The target was a bAvd-like domain-containing protein, possibly a single domain of it. Its site was a helical surface with a largely hydrophobic patch next to a cluster of charged side chains.

Target sequence: MEPIEEATKCYDQMLIVERYERVISYLYPIAQSIPSKHGVAREMFLKCLLGQVELFIVAGKSNQVSKLYAAHAGLAMLRFWLRFLAGIQKPHAMTPHQVETAQVLIAEVGRILGSWIGRVNRKGQAGK

Starting antibody Fv, heavy (VH) and light (VL): VH: EVQLVESGGGLIQPGGSLRLSCAASGLPIFINYMHWVRQAPGKGLEWVSVLYILGRIYYADSVKGRFTISRNNSKNTLYLQMNSLRAEDTAIYYCARISIDESSSWGQGTLVTVSS VL: DIQMTQSPSSVSASVGDRVTITCRASQGISIFLAWYQQKPGKAPQLLIYAADKLQSGVPPRFSGSGSGTDFTLTITSLQPEDFASYYCQQQASRARLTFGGGTKVEIK

Co-folded model of the target and the binder:
Amino acid sequence: MEPIEEATKCYDQMLIVERYERVISYLYPIAQSIPSKHGVAREMFLKCLLGQVELFIVAGKSNQVSKLYAAHAGLAMLRFWLRFLAGIQKPHAMTPHQVETAQVLIAEVGRILGSWIGRVNRKGQAGK
Amino acid sequence: EVQLVESGGGLIQPGGSLRLSCAASGLPIFINYMHWVRQAPGKGLEWVSVLYILGRIYYADSVKGRFTISRNNSKNTLYLQMNSLRAEDTAIYYCARISIDESSSWGQGTLVTVSS
Amino acid sequence: DIQMTQSPSSVSASVGDRVTITCRASQGISIFLAWYQQKPGKAPQLLIYAADKLQSGVPPRFSGSGSGTDFTLTITSLQPEDFASYYCQQQASRARLTFGGGTKVEIK
């Protein structure tokens, strides 16, 4: 009989990846259009954007709550890059509307992650 | 509130073409997995196609090569272009956003009848 | 594609009866299975997602169970509004979703 705990982790991982794919679908084409003048920032942002998926998968395959907090830090870094890119001009990297839309999508992912962290902590076996 | 409204169904002869539309409100289609699902009269549900992330597209084998899924993001509308229609394509066609949680949404369907 | 084998294809039952519907997947799908209810002339309505989680507003007489390849939908005390068709759907592929053949629950 498979443990309920294992099935719950599989669901949380799949759900958060599904929601994060919305973030990728929105931001990846925008990032590909960032002018070559800003190529270093574009590359750093793309690595952060796409690398977040690994953080979620590792968190789902691990019994360690520290991996969930690493995933949370990754989202914070992604939000930093959005603010940074919003400030770039001549030429523009992202519009204020694009940043606002992205922040809404990221907030939903963050809410799912927070709920996941809460469940792991409540079970008293949250990777200690 | 999410609403999906299909249109463009009707009566068509075998070999003909028809384009279905699905107008969405309350969700942006370009960031969701958008599907077409059909149901022949008196039969079960059959998955037809999906517009997946980053523009990747998948079709059921029964429609591959004849049907084309697409979208217009500015109109927030999903399309299904159906060519070389056959009698077995007669069905109600549903547009759906399908997720692994409770946020799935379905339209009311549009009837396509393929007969002489 | 992942094939979904649903049984029975129909069942005749009375109000108050226990009804059990099964689905078998051609390969492992973990818990990524949904159950839909469809009444005549209407679009399908989600009942259960992730094998055993009830959609908001679904009465507790509905329950789902299973993982891997074998899944069950149970109605513990059939009500008049439950006479409908029921479909399972695998969601493990997330792109190429497939349905079971359906089960029509009819009044005896």

Numbering ran sequentially along each chain. All structures and binding effects were computed from modelled interfaces, not measured.

At the start, heavy CDR3 and the light chain covered target Tyr11, Met14 and Leu15. Heavy CDR1 and CDR2 lay over target Glu21, Arg22 and Ser25, and heavy CDR3 also reached target Glu18 and Arg19.

## Mutant 1

The changes were arginine in place of heavy Ile100 and threonine in place of light Ala50. The predicted verdict was strongly destabilizing for binding. No reliable pose emerged. Ile100 had rested on target Tyr11, Met14 and Leu15, and Ala50 on Tyr11, so a charge in that hydrophobic patch, or crowding beside it, may have been responsible.

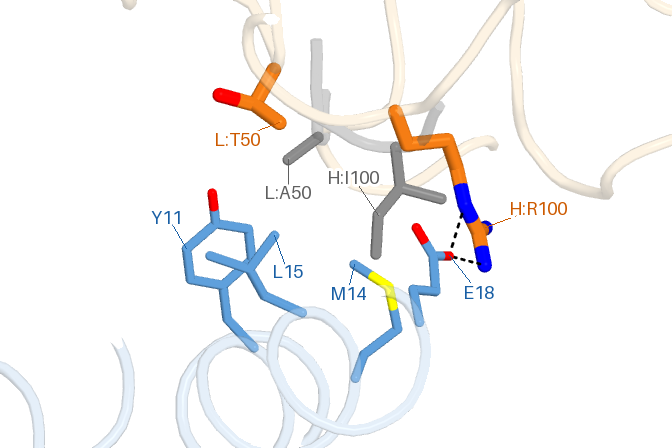
Heavy Arg100 and light Thr50 with target Tyr11, Met14, Leu15 and Glu18; old side chains are gray, new ones orange and target residues blue. These views use one predicted model apiece and draw its polar contacts as dashes; some don't hold up in repeat predictions, and the text doesn't count them.

## Mutant 2

With leucine in place of both heavy Ile31 and heavy Ile100, and tyrosine in place of light Ala92, predicted binding was far better. Leu31 kept its packing on target Arg22 and Leu105 and added a backbone hydrogen bond to Arg22. Leu100 kept the hydrophobic patch, packed against target Glu18, and moved its backbone hydrogen bond from Glu18 to Tyr11. Tyr92 made no lasting contact. Leucine branches farther from the backbone than isoleucine, which may have seated both loops better. This became the parent.

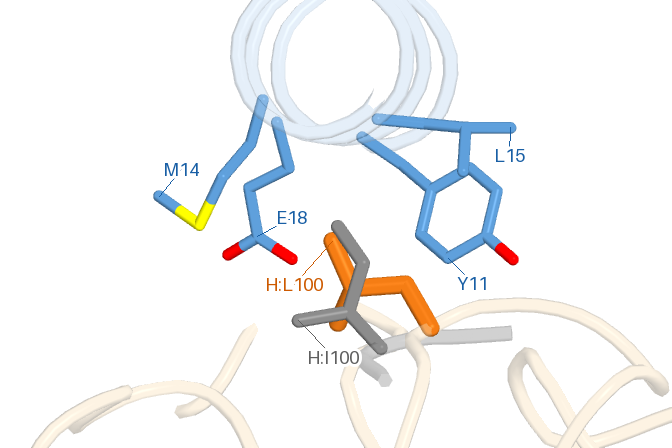
Leucine in place of heavy Ile100, with target Tyr11, Met14, Leu15 and Glu18.

## Mutant 3

The model suggested that alanine in place of heavy Tyr33, glutamine in place of heavy Leu54 and tryptophan in place of heavy Arg97 lowered affinity. Ala33 lost the tyrosine's packing on target Glu18 and Glu21 and its hydrogen bond to Glu21. Gln54 traded packing on target Glu21, Ile24 and Ser25 for a hydrogen bond to Ser25. These losses probably outweighed removing Arg97's positive charge from beside target Arg22.

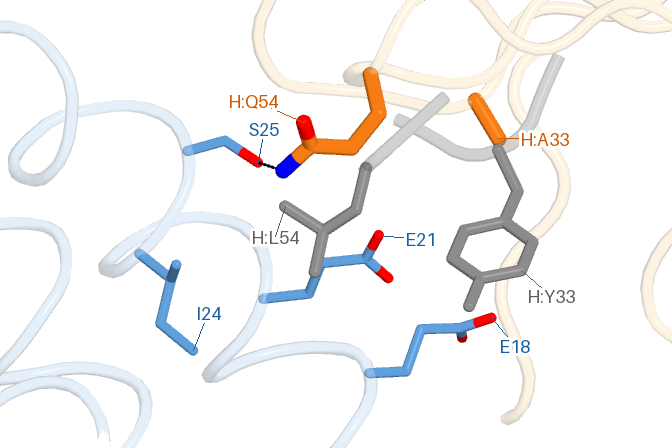
Heavy Gln54 and Ala33 with target Glu18, Glu21, Ile24 and Ser25.

## Mutant 4

Valine in place of heavy Leu31, tryptophan in place of heavy Asn32 and lysine in place of light Arg94 were predicted to hinder binding greatly. Val31 preserved the leucine's contacts, but Trp32 only grazed target Arg22, to which Asn32 had hydrogen-bonded. Lys94 kept the parent's salt bridge to target Glu18 but left Met14. Heavy Leu54 and Leu100 also lost packing, suggesting a wider shift.

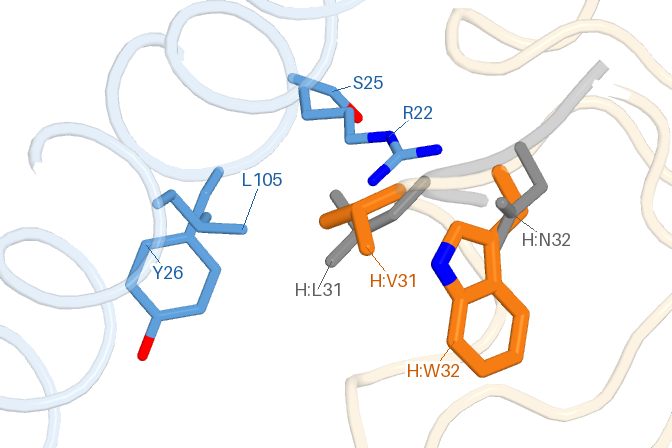
Heavy Val31 and Trp32 with target Arg22, Ser25, Tyr26 and Leu105.

## Mutant 5

With glutamate in place of heavy Leu31, valine in place of heavy Leu54 and tyrosine in place of heavy Asp101, the antibody was expected to bind far less tightly. It could not be placed with confidence. Asp101 had touched target Leu15 and formed a salt bridge with Arg19, which tyrosine could not reproduce. Altering both packing leucines may have added to the cost.

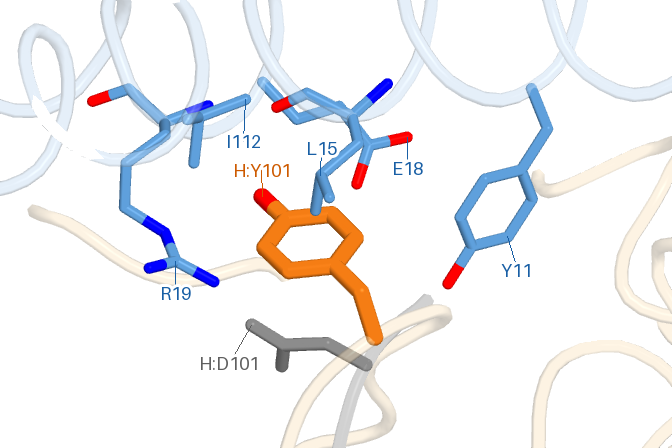
Tyrosine in place of heavy Asp101, overlaid on the parent's pose, with target Tyr11, Leu15, Glu18, Arg19 and Ile112.

## Mutant 6

This mutant carried alanine in place of heavy Asn32, proline in place of heavy Tyr33, threonine in place of light Ile31 and leucine in place of light Arg94. The computed verdict was severely destabilizing for binding. Its pose was uncertain. The heavy changes removed hydrogen-bond partners for target Arg22 and Glu21, while the light changes altered packing on Ala7 and Tyr11 and removed the charge facing Glu18. Any could have contributed.

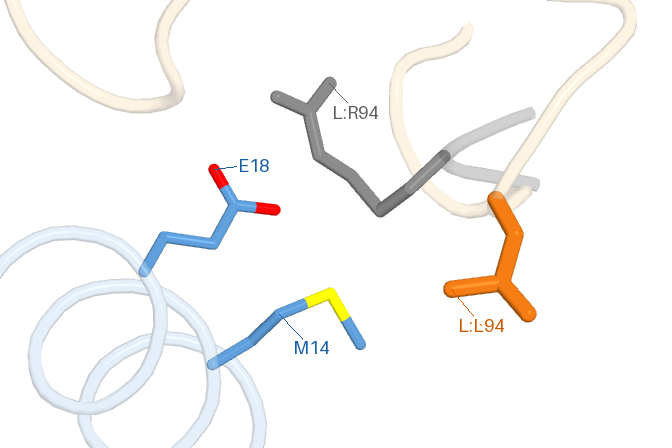
Leucine in place of light Arg94, overlaid on the parent's pose, with target Met14 and Glu18.

## Mutant 7

With isoleucine in place of both heavy Leu31 and heavy Leu100, and tyrosine in place of heavy Asn32, modelled binding was much worse. Both restored isoleucines lacked the leucines' backbone hydrogen bonds. Ile31 also lost target Leu105, and Ile100 lost Glu18. Tyr32 packed on target Arg22 instead of hydrogen-bonding to it. New hydrogen bonds from heavy Ser99 and Ser103 to the charged cluster evidently did not compensate.

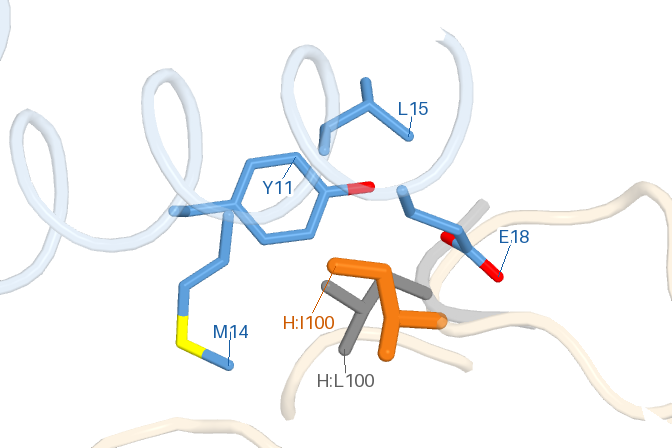
Isoleucine in place of heavy Leu100, with target Tyr11, Met14, Leu15 and Glu18.

## Mutant 8

The model indicated that tyrosine in place of heavy Asn32 and asparagine in place of light Phe32 raised affinity. Tyr32 again lay against target Arg22, a plausible partner for an aromatic ring, and heavy Arg97 no longer sat close to that like charge. Light Asn32 gave up most of the phenylalanine's packing on target Cys10, Tyr11 and Met14, but light Ser30 and Tyr92 picked up Cys10 and Met14, respectively. In hindsight, the isoleucines were the likelier problem in mutant 7. This became the parent.

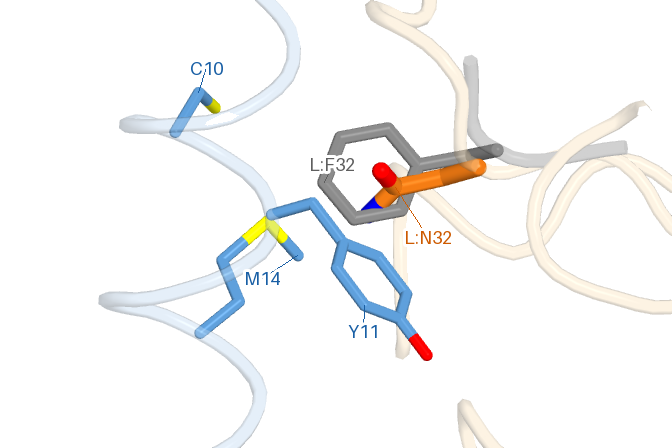
Asparagine in place of light Phe32, with target Cys10, Tyr11 and Met14.

## Mutant 9

Phenylalanine in place of heavy Tyr33, methionine in place of heavy Ile53, histidine in place of light Asn32 and isoleucine in place of light Arg94 were predicted to hinder binding severely. No dependable pose was found. Phe33 lacked the hydroxyl that had bonded to target Glu21, and Ile94 could not pair with Glu18, so leaving both glutamates without these partners was a plausible cause.

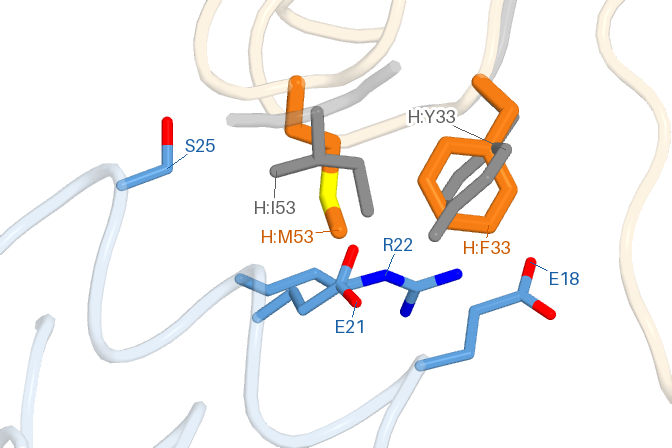
Heavy Met53 and Phe33, overlaid on the parent's pose, with target Glu18, Glu21, Arg22 and Ser25.

## Mutant 10

With serine in place of heavy Phe30, lysine in place of heavy Ile53, histidine in place of light Tyr49 and serine in place of light Arg94, much looser binding was expected. The placement was again unreliable. Ile53 had packed on target Glu21 and Arg22, where lysine might meet repulsion from the arginine. Phe30's ring was gone from target Ser25 and Tyr26, as was the partner for Glu18.

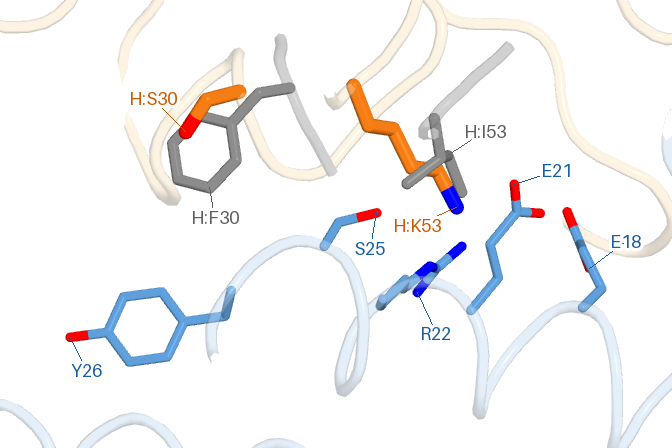
Heavy Lys53 and Ser30 with target Glu18, Glu21, Arg22, Ser25 and Tyr26.

## Mutant 11

The changes were glycine in place of light Ser30 and leucine in place of light Gln91. The predicted verdict was roughly neutral for binding. Gly30 gave up a hydrogen bond to the backbone of target Ala7 and most packing on Ala7 and Cys10, while Leu91, like the glutamine, only brushed Met14. This edge seemed to contribute little, and the parent was kept.

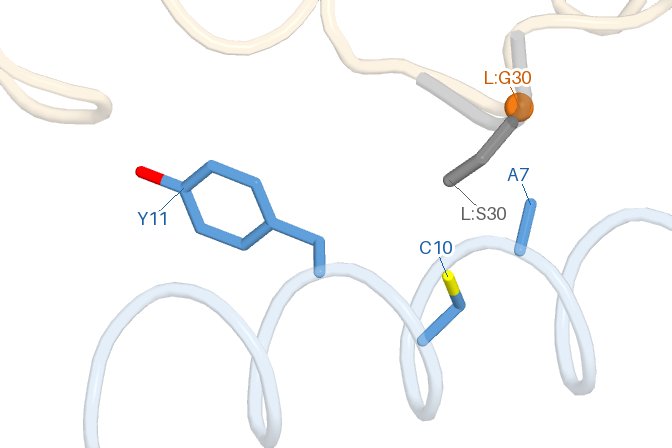
Glycine in place of light Ser30, with target Ala7, Cys10 and Tyr11.

## Mutant 12

With threonine in place of heavy Ser99, glycine in place of light Ser30, asparagine in place of light Ser93 and alanine in place of light Arg96, predicted binding was better. Gly30 again shed the serine's contacts, Thr99 only grazed target Arg22, and Asn93 and Ala96 made no lasting contact, so direct contacts did not explain the gain. It may have been indirect: heavy Leu31 regained target Leu105, light Asn32 packed on Met14, and light Arg94 on Glu18. This became the parent.

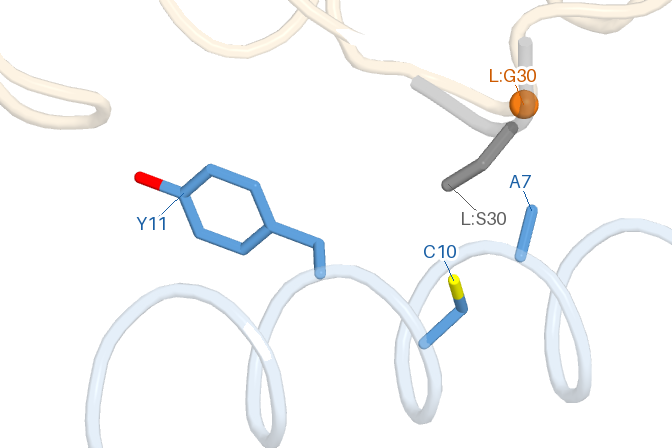
Light Gly30, replacing serine, with target Ala7, Cys10 and Tyr11.

## Mutant 13

The model suggested that glutamine in place of heavy Leu31, leucine in place of heavy Ile53 and histidine in place of light Tyr92 left affinity lower. Leu53 kept the isoleucine's contacts, and light position 92 remained marginal. Gln31 retained target Leu105 but lost both the packing and the backbone hydrogen bond at Arg22, making it the likeliest cause. Neighbouring heavy Phe30 also left target Ser25 and Tyr26.

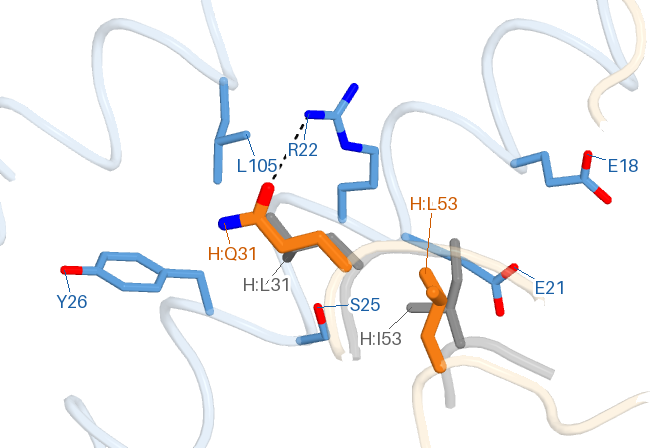
Heavy Leu53 and Gln31 with target Glu18, Glu21, Arg22, Ser25, Tyr26 and Leu105.

## Mutant 14

Asparagine in place of heavy Phe30 and serine in place of heavy Tyr58 were predicted to be about binding-neutral. Asn30 lost the packing on target Ser25 and Tyr26 and the backbone hydrogen bond to Ser25, while position 58 had no lasting contact either way. Phe30 therefore seemed dispensable, and the parent was kept.

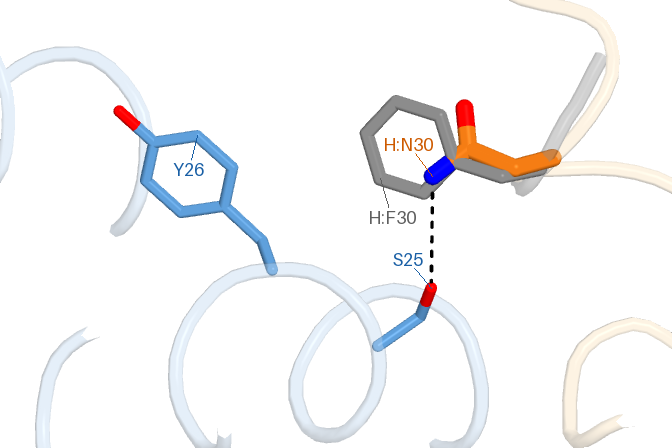
Asparagine in place of heavy Phe30, with target Ser25 and Tyr26.

## What the predictions favored

Mutant 12 was the best overall, with a confidently modelled interface and far better predicted binding than the start. It carried heavy Leu31, Tyr32, Thr99 and Leu100, and light Gly30, Asn32, Tyr92, Asn93 and Ala96.

Final sequence: VH: EVQLVESGGGLIQPGGSLRLSCAASGLPIFLYYMHWVRQAPGKGLEWVSVLYILGRIYYADSVKGRFTISRNNSKNTLYLQMNSLRAEDTAIYYCARITLDESSSWGQGTLVTVSS VL: DIQMTQSPSSVSASVGDRVTITCRASQGIGINLAWYQQKPGKAPQLLIYAADKLQSGVPPRFSGSGSGTDFTLTITSLQPEDFASYYCQQQYNRAALTFGGGTKVEIK

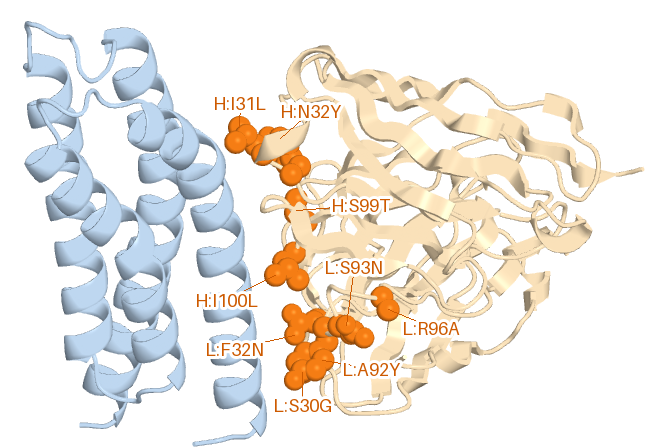
The final complex, with the target pale blue, the binder pale orange and side chains that differ from the start as orange spheres.

Changes always came in groups, so each preference is an inference. The predictions favored leucine at heavy 100, on target Tyr11, Met14 and Leu15, and at heavy 31, on target Arg22 and Leu105. Heavy Tyr32, Ile53 and Leu54 extended that packing across target Glu21, Arg22, Ile24 and Ser25.

The target's charges were best met by matched partners: light Arg94 for Glu18, heavy Asp101 for Arg19, and the hydroxyl of heavy Tyr33 for Glu21. Every mutant that replaced one of these was predicted to bind worse. The edges, at heavy 30 and light 30, tolerated smaller residues.

The predictions argued against removing those partners, returning to isoleucine at heavy 31 and 100 together, or putting charged or polar side chains at heavy 31, 53, 54 or 100.